# A helical minibinder on the N-terminal domain of Rho termination factor

The surface covered by this 81-residue minibinder was a largely nonpolar patch formed by neighbouring helices, with lysines around it and a polar loop to one side. It belonged to the N-terminal domain of Rho termination factor from Alphaproteobacteria. Every structure and binding outcome described here was computed, not measured.

Target sequence: MAKQSKEQKETVARVMHEYKHGELKSGTGADVKSPQQAKAIALHEAGATNQEDAKTNRENLRETKAKERKGETAEAEKEGKGAQKRTMAKYTDGRSSGGSDKTKDELYHEAQKRDIQGRSKMSKGELEKALS

Starting binder sequence: SELERYRRLFRRAYREYERLARRVRRAAEAPGLSPAQIELARGVEMASANPSNFNPAQPEASLLDLEVDIDFYEEALREAQ

Computed backbone of the complex, before any changes:
Amino acid sequence: MAKQSKEQKETVARVMHEYKHGELKSGTGADVKSPQQAKAIALHEAGATNQEDAKTNRENLRETKAKERKGETAEAEKEGKGAQKRTMAKYTDGRSSGGSDKTKDELYHEAQKRDIQGRSKMSKGELEKALS
Amino acid sequence: SELERYRRLFRRAYREYERLARRVRRAAEAPGLSPAQIELARGVEMASANPSNFNPAQPEASLLDLEVDIDFYEEALREAQ
Repeated sequence: MAKQSKEQKETVARVMHEYKHGELKSGTGADVKSPQQAKAIALHEAGATNQEDAKTNRENLRETKAKERKGETAEAEKEGKGAQKRTMAKYTDGRSSGGSDKTKDELYHEAQKRDIQGRSKMSKGELEKALS
Repeated sequence: SELERYRRLFRRAYREYERLARRVRRAAEAPGLSPAQIELARGVEMASANPSNFNPAQPEASLLDLEVDIDFYEEALREAQ
């Protein structure tokens, strides 16, 4: 029960990342450009849609998690499975504490405190990896 | 009661959703946002205008539905800054 909820949040985080970065495609292969469509896809993949019964929702989540583990998602294919893993962990942690998500500037500042080499040239994702 | 826990979480999230929706609406009316950011904020507000009511048969799904709306509003506010 608690594990399923965490897995659902992880999937929503991945789909939302894909939408934000132009990686999310509809079932017809068209780019998803509306937040309404992105939300519908996220809920369907996370097994959390009001349009399906509980059994179907559970099966959808199982299939989604299998694809995520295999790296068969757009984020994993375009940015790597490490990026997908960080996206999923970020949303789960960021919402539980009630604080705001860390920005690139905040991550850079933490990297500076730890004297991480090359931090000025790192993307947000690279900073997150270096600080883990 | 697991159901009561989700009902409380949903109610708390709904208050946060309402607070963020008002902030997005006010930001969209103020000078300083780009037209693209204003259009995004309005699109998100329209998508979230009628969030799902709490469904006790699927409490996790109800909460997640609302949390996605919150994420859209938080993103819109972040991009407006």

The binder's third helix supplied most of the starting interface, laying Leu64, Val68 and Phe72 across target Val12, Met16, Pro35 and Leu43. Binder Asp65 and Asp69 formed salt bridges with target Lys39. Each candidate was made from, and compared with, the best design up to that point, called the template.

## 1. Serine 48 to asparagine

Ser48, in the binder's second helix, had no stable contact with the target. Its mutation to asparagine gave a predicted gain and was carried forward. Asn48 made no stable contact either, but the binder shifted, bringing its Arg42 against target Tyr19 and its Glu45 against target Pro35 and Gln36. The benefit was probably indirect.

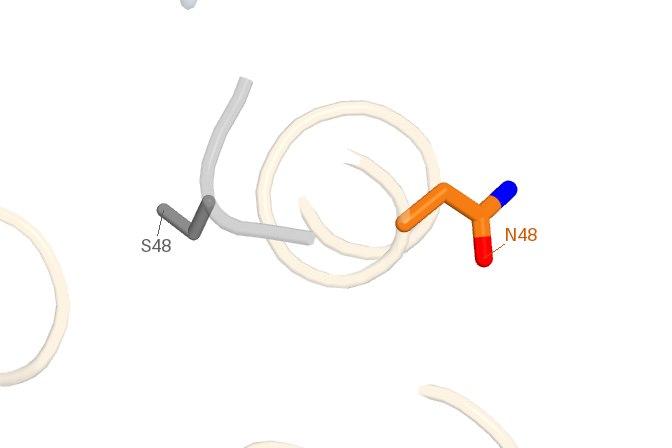
Serine 48 (gray) to asparagine (orange), with the old binder laid onto the new pose; target residues, otherwise blue, are too distant to appear. In every panel, a dashed line is a polar contact in that particular model; the discussion ignores those that don't recur across predictions.

## 2. Valine 68 to leucine

Binder Val68 rested against target Val12, Met16 and Lys39. With leucine, predicted binding was reduced. The longer side chain also reached target Leu43, but the binder moved and its Arg42 and Glu45 lost their contacts. This template apparently could not take the extra bulk without a cost elsewhere.

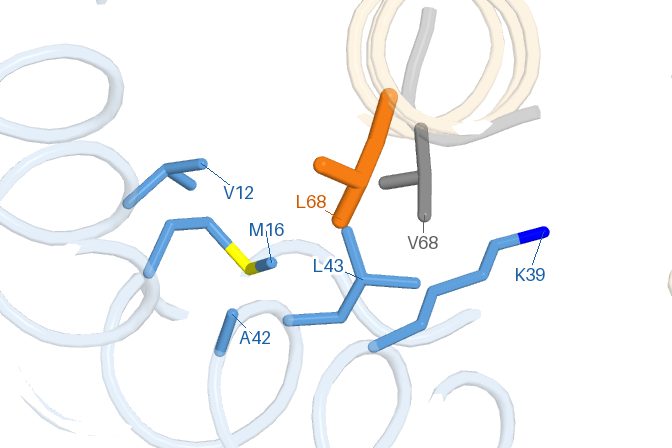
Valine 68 to leucine, superposed on the new pose, among target Val12, Met16, Lys39 and Leu43.

## 3. Mutations at 55, 69, 74 and 75

This candidate changed asparagine 55 to valine, aspartate 69 to glutamate, glutamate 74 to aspartate and glutamate 75 to tryptophan. Binder Asn55 and Glu75 had hydrogen-bonded to target Asn50 and Tyr91, respectively, and Asp69 had paired with target Lys39; Glu74 had no regular partner. The predicted loss was large, and no reliable complex emerged. Disturbing several polar contacts at once may have been responsible.

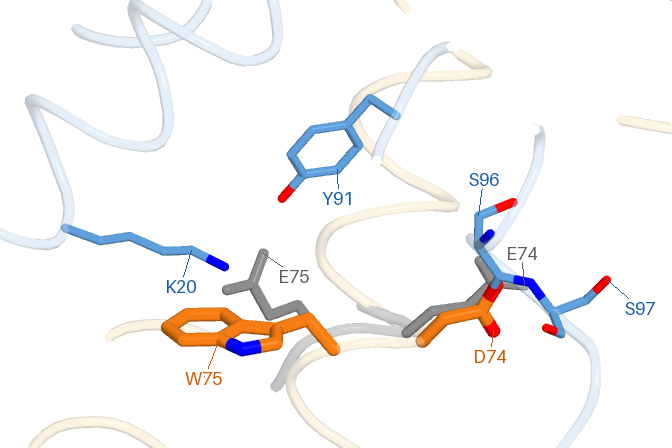
Glutamate 75 to tryptophan and glutamate 74 to aspartate, laid onto the template's pose near target Lys20 and Tyr91.

## 4. Mutations at 16, 48, 49 and 58

The mutations were glutamate 16 to arginine, asparagine 48 to serine, alanine 49 to glutamate and glutamine 58 to methionine. Only the latter two sites had lasting contacts: Ala49 touched target Gln36, and Gln58 hydrogen-bonded to target Asn57 and the Glu52 backbone. The modelled interaction got weaker. Met58 traded those bonds for packing against target Asn50, while binder residues 42, 45 and 49 disengaged. Both the missing bonds and the return to Ser48 may have contributed.

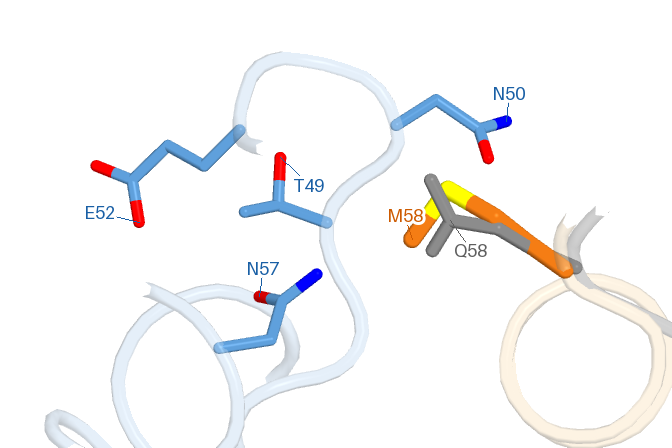
Glutamine 58 to methionine beside target Asn50, Glu52 and Asn57.

## 5. Phenylalanine 72 to methionine

The ring of binder Phe72 lay against target Met16, Tyr19, Lys20 and Pro35. Methionine was predicted to be deleterious. It touched target Pro35 and Lys39, and binder Arg42 and Glu45 let go as the pose changed. In this template, the broad ring seemed to help seat the binder.

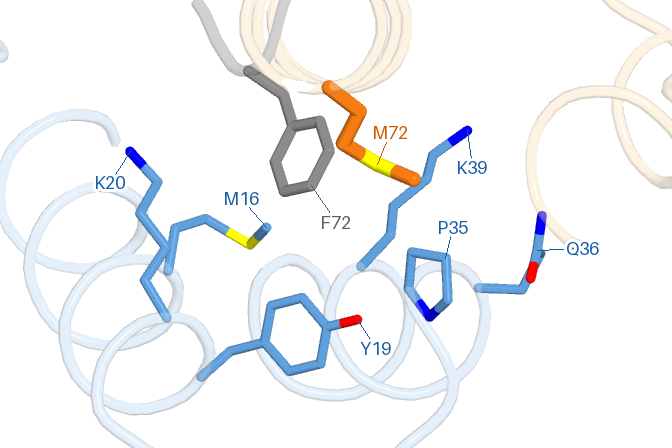
Phenylalanine 72 to methionine among target Met16, Tyr19, Lys20, Pro35 and Lys39.

## 6. Leucine 66 to valine

Leu66, in the binder's third helix, made no persistent target contact. The valine candidate was predicted to bind more weakly. Val66 also stayed out of the interface, but the binder shifted and its Phe72 left target Lys20. The contacts gave no clear explanation; valine's lower helix propensity was one possibility.

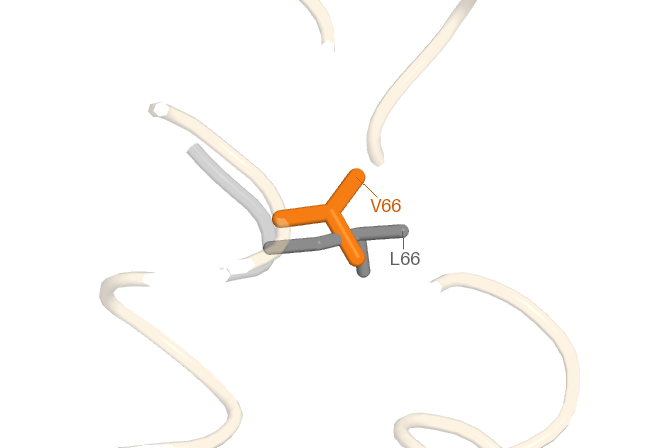
Leucine 66 to valine, with no target residue near enough to draw.

## 7. Aspartate 71 to glutamate

Binder Asp71 leaned on target Tyr91. Lengthening it to glutamate brought a predicted loss. Glu71 formed a hydrogen bond with that tyrosine, but binder Arg42 and Glu45 lost their hold. The new bond may have been worth less than the arrangement it displaced.

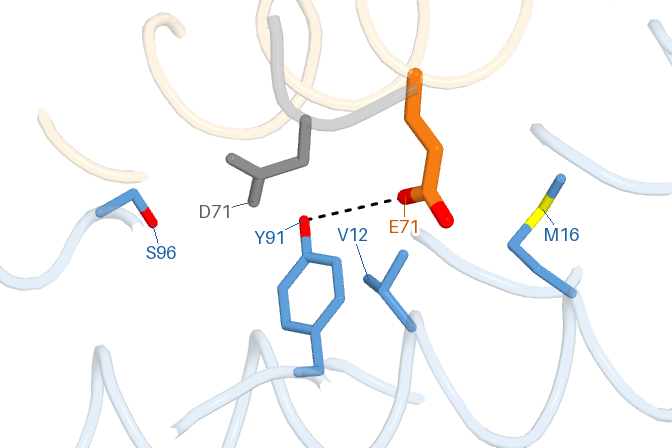
Aspartate 71 to glutamate near target Val12, Met16 and Tyr91.

## 8. Mutations at 45, 55, 60 and 64

This candidate combined glutamate 45 to isoleucine, asparagine 55 to glutamine, glutamate 60 to tyrosine and leucine 64 to methionine. Glu45 had engaged target Pro35 and Gln36, Asn55 target Asn50, and Leu64 target Gln8, Val12 and Leu43; Glu60 had no settled contact. Predicted binding was greatly reduced. The binder could not be placed with confidence, and no single mutation could be blamed.

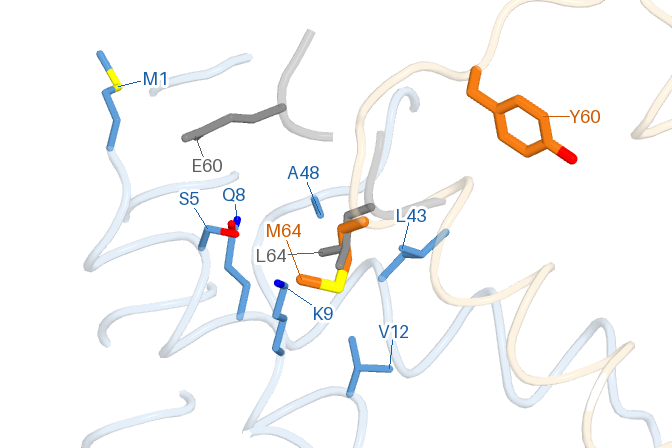
Leucine 64 to methionine and glutamate 60 to tyrosine, with target Met1, Gln8, Val12 and Leu43.

## 9. Aspartate 71 to histidine

Histidine replaced binder Asp71, the neighbour of target Tyr91. The modelled interaction weakened. His71 touched target Met16 as well as Tyr91, but binder Ala49 left target Gln36. Target Lys20 lost binder Phe72 and gained a salt bridge with binder Glu79, along with a like-charged neighbour in Arg78. As with glutamate, a larger residue here seemed to unsettle the pose.

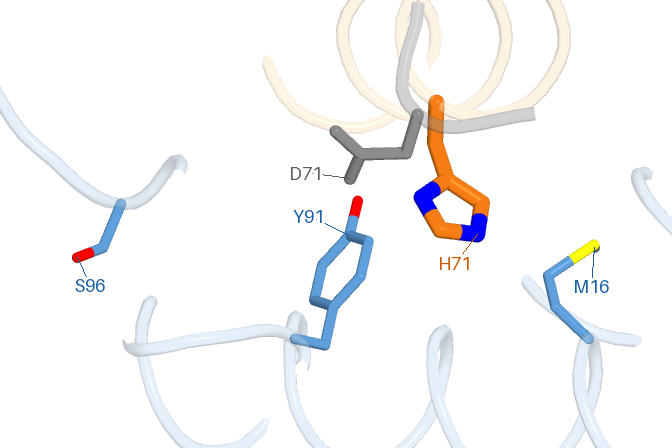
Aspartate 71 to histidine beside target Met16, Tyr91 and Ser96.

## 10. Glutamate 45 to tryptophan

Binder Glu45 touched target Pro35 and made a backbone hydrogen bond to target Gln36. Tryptophan was predicted to be deleterious. It found no stable partner, and binder Arg42, Met46 and Ala49 lost contacts too. The bulky ring probably suited this close approach of the second helix poorly.

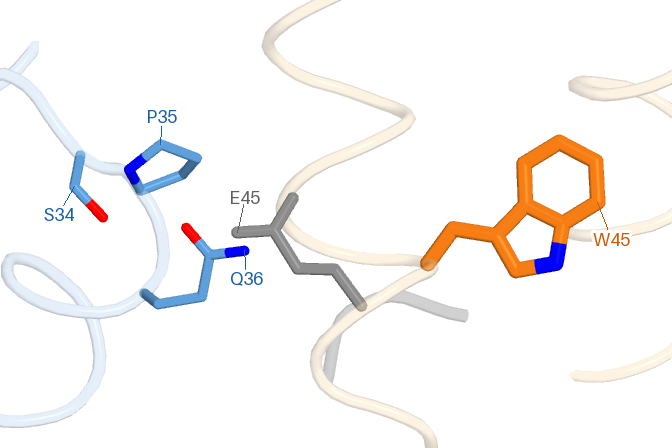
Glutamate 45 to tryptophan near target Ser34, Pro35 and Gln36.

## 11. Mutations at 60, 68, 71 and 79

The changes were glutamate 60 to alanine, valine 68 to glutamine, aspartate 71 to methionine and glutamate 79 to glutamine. Val68 had met target Val12, Met16 and Lys39, and Asp71 target Tyr91, while neither glutamate had a lasting contact. A large predicted loss followed, with no dependable binding arrangement. Putting a polar amide against the nonpolar patch was a plausible cause, though it was not tested alone.

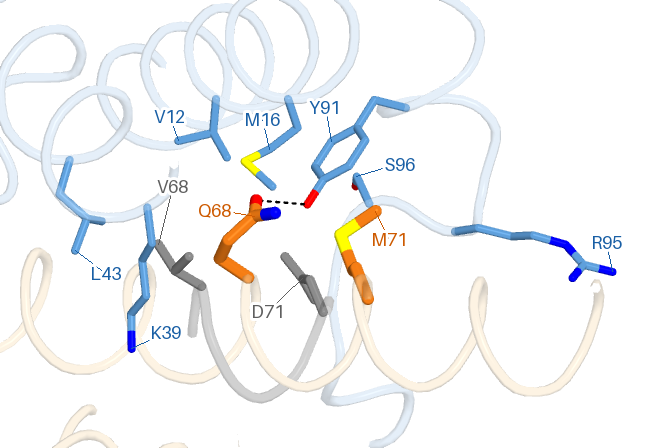
Valine 68 to glutamine and aspartate 71 to methionine, with target Val12, Met16, Lys39 and Tyr91.

## 12. Asparagine 53 to proline

Asn53 lay in a binder loop, without a stable target contact. Proline was predicted to be beneficial, and this candidate became the template. The pose shifted, but Pro53 gained no partner. Because proline restricts the backbone, it may have held the loop in a favorable shape.

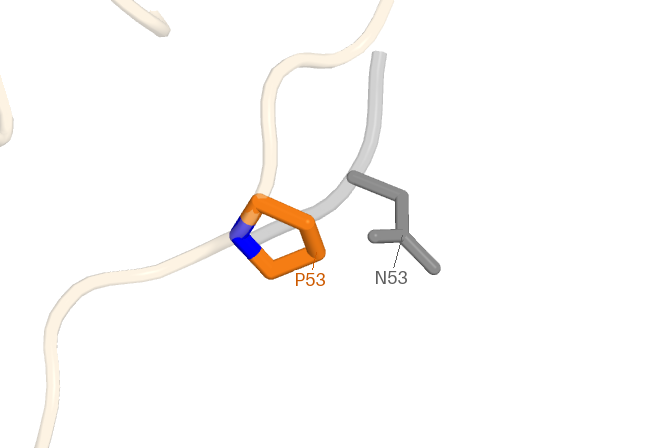
Asparagine 53 to proline, with no target residue within drawing distance.

## 13. Mutations at 41, 64, 68 and 74

This candidate changed alanine 41 to leucine, leucine 64 to isoleucine, valine 68 to leucine and glutamate 74 to arginine. Leu64 had touched target Gln8, Val12 and Leu43, and Val68 target Val12 and Lys39; the other two had no regular partners. Predicted binding was improved, and all four mutations were kept.

Ile64 now met target Gln8, Lys9 and Ala48, and Leu68 met target Met16, Lys39 and Leu43, while Leu41 and Arg74 remained unengaged. Binder Ala47 settled against target Pro35, Gln36 and Lys39 as binder Arg42 left target Tyr19. Joint repacking might explain why Leu68, unfavorable in candidate 2, was accommodated here.

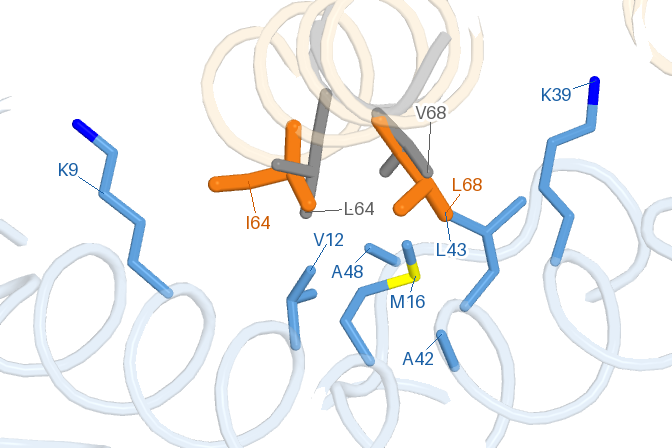
Leucine 64 to isoleucine and valine 68 to leucine among target Lys9, Val12, Met16, Lys39, Leu43 and Ala48.

## 14. Mutations at 6, 48, 52 and 64

The mutations were tyrosine 6 to aspartate, asparagine 48 to glutamine, serine 52 to glutamine and isoleucine 64 to tyrosine. Tyr6 had grazed target Ser5, Asn48 and Ser52 had hydrogen-bonded to target Lys39 and Asn50, respectively, and Ile64 had touched target Gln8, Lys9 and Ala48. The candidate was predicted to bind far more weakly. Both hydrogen bonds gave way to glancing contacts, and Tyr64 spread across target Ala2, Gln4, Val12, Leu43 and Ala48. The larger side chains may together have pushed the binder out of register.

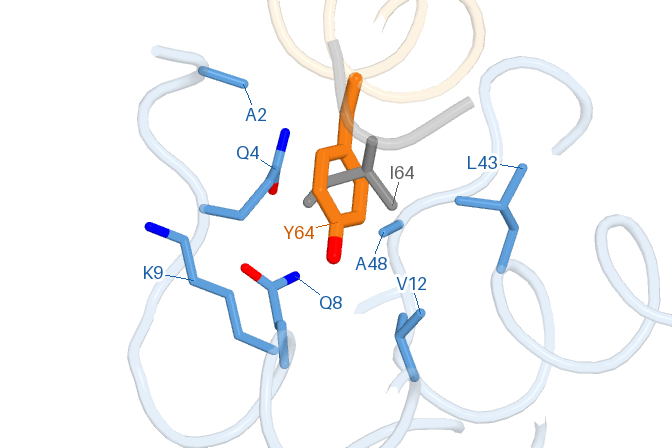
Isoleucine 64 to tyrosine, with target Ala2, Gln4, Val12, Leu43 and Ala48.

## 15. Phenylalanine 72 to methionine

In the current template, Phe72 contacted target Met16, Tyr19, Pro35, Ala38 and Lys39. Methionine produced a predicted gain and was retained. It kept target Met16, Pro35 and Lys39, while binder Leu68 reached target Val12 and binder Glu67 formed a salt bridge with target Lys9. The same mutation had been unfavorable in candidate 5, suggesting that a flexible side chain helped only after its neighbours had been repacked.

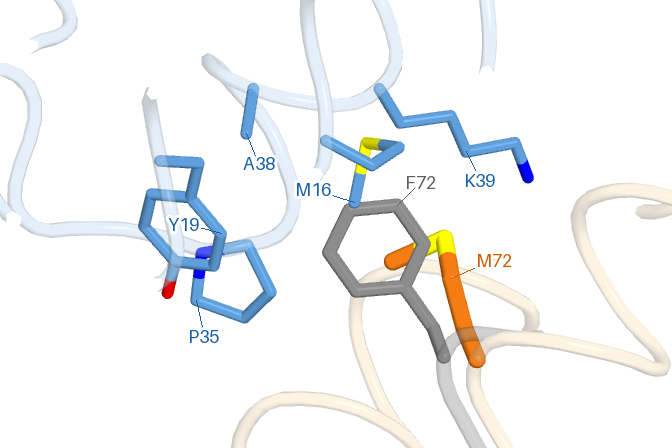
Phenylalanine 72 to methionine beside target Met16, Tyr19, Pro35, Ala38 and Lys39.

## 16. Leucine 68 to valine

Binder Leu68 spanned target Val12, Met16, Lys39 and Leu43. On the return to valine, the modelled interaction got weaker. Val68 reached only target Val12. The rearranged interface apparently needed leucine's length, whereas the earlier one had fitted valine better.

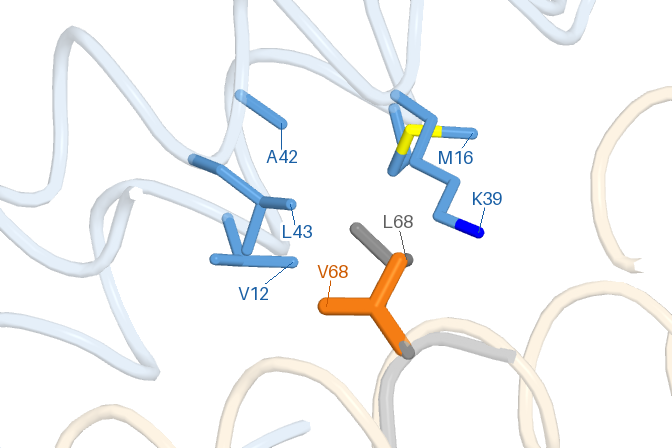
Leucine 68 to valine among target Val12, Met16, Lys39 and Leu43.

## 17. Mutations at 36, 52, 67 and 72

This candidate combined alanine 36 to lysine, serine 52 to threonine, glutamate 67 to glutamine and methionine 72 to phenylalanine. Ala36 had no lasting contact, Ser52 hydrogen-bonded to target Asn50, Glu67 paired with target Lys9, and Met72 touched target Met16, Pro35 and Lys39. The set was predicted to be strongly deleterious. The hydrogen bond and salt bridge disappeared, and binder Leu68 left target Val12. Phe72 regained target Tyr19 and Ala38, which seemingly could not offset the combined losses.

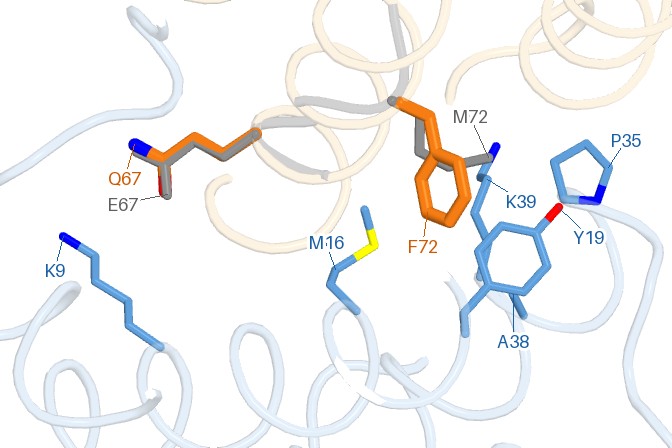
Methionine 72 to phenylalanine and glutamate 67 to glutamine, superposed on the new pose, with target Lys9, Met16, Tyr19 and Pro35.

## 18. Isoleucine 64 to leucine

Binder Ile64 sat against target Gln8, Lys9 and Ala48. With leucine, predicted binding was essentially unchanged, so the template stood. Leu64 exchanged target Ala48 for Val12, probably an even trade between nonpolar contacts.

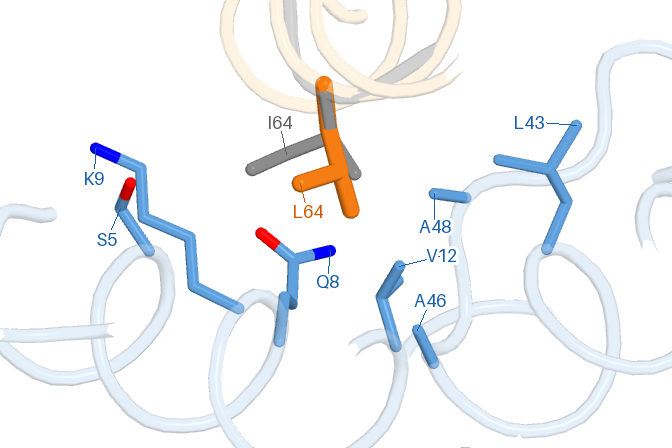
Isoleucine 64 to leucine near target Gln8, Lys9, Val12 and Ala48.

## What the target wants from a binder

The best design was candidate 15, which had a confidently modelled interface and was predicted to bind far more tightly than the start.

Final binder sequence: SELERYRRLFRRAYREYERLARRVRRAAEAPGLSPAQIELLRGVEMANANPSPFNPAQPEASLIDLELDIDMYREALREAQ

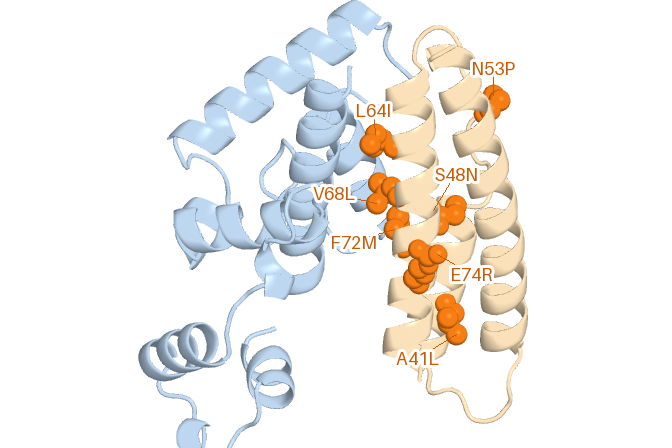
The final complex, with the target pale blue, the binder pale orange and side chains that differ from the start as orange spheres.

The predictions favored a stripe of medium-sized nonpolar side chains on the binder's third helix: isoleucine or leucine at 64, leucine at 68 over target Val12, Met16 and Leu43, and methionine at 72 against target Met16 and Pro35. The last two preferences depended on context, since valine and phenylalanine fared better in an earlier template.

Around this stripe, the favored design met target Lys9, Lys39 and Lys20 with acidic Glu67, Asp69 and Glu75, respectively. Its small Ala47 lay against target Pro35 and Gln36, while its polar Asn48, Ser52 and Gln58 hydrogen-bonded to target Lys39, Asn50, Glu52 and Asn57. Away from direct contact, the predictions preferred proline at binder position 53 and leucine over valine at 66.

They disfavored tryptophan at binder position 45, glutamate or histidine at 71, and combinations that put tyrosine at 64, put glutamine at 68 or stripped away polar contacts at the rim. A new local contact often came with a predicted loss when the rest of the binder moved to accommodate it.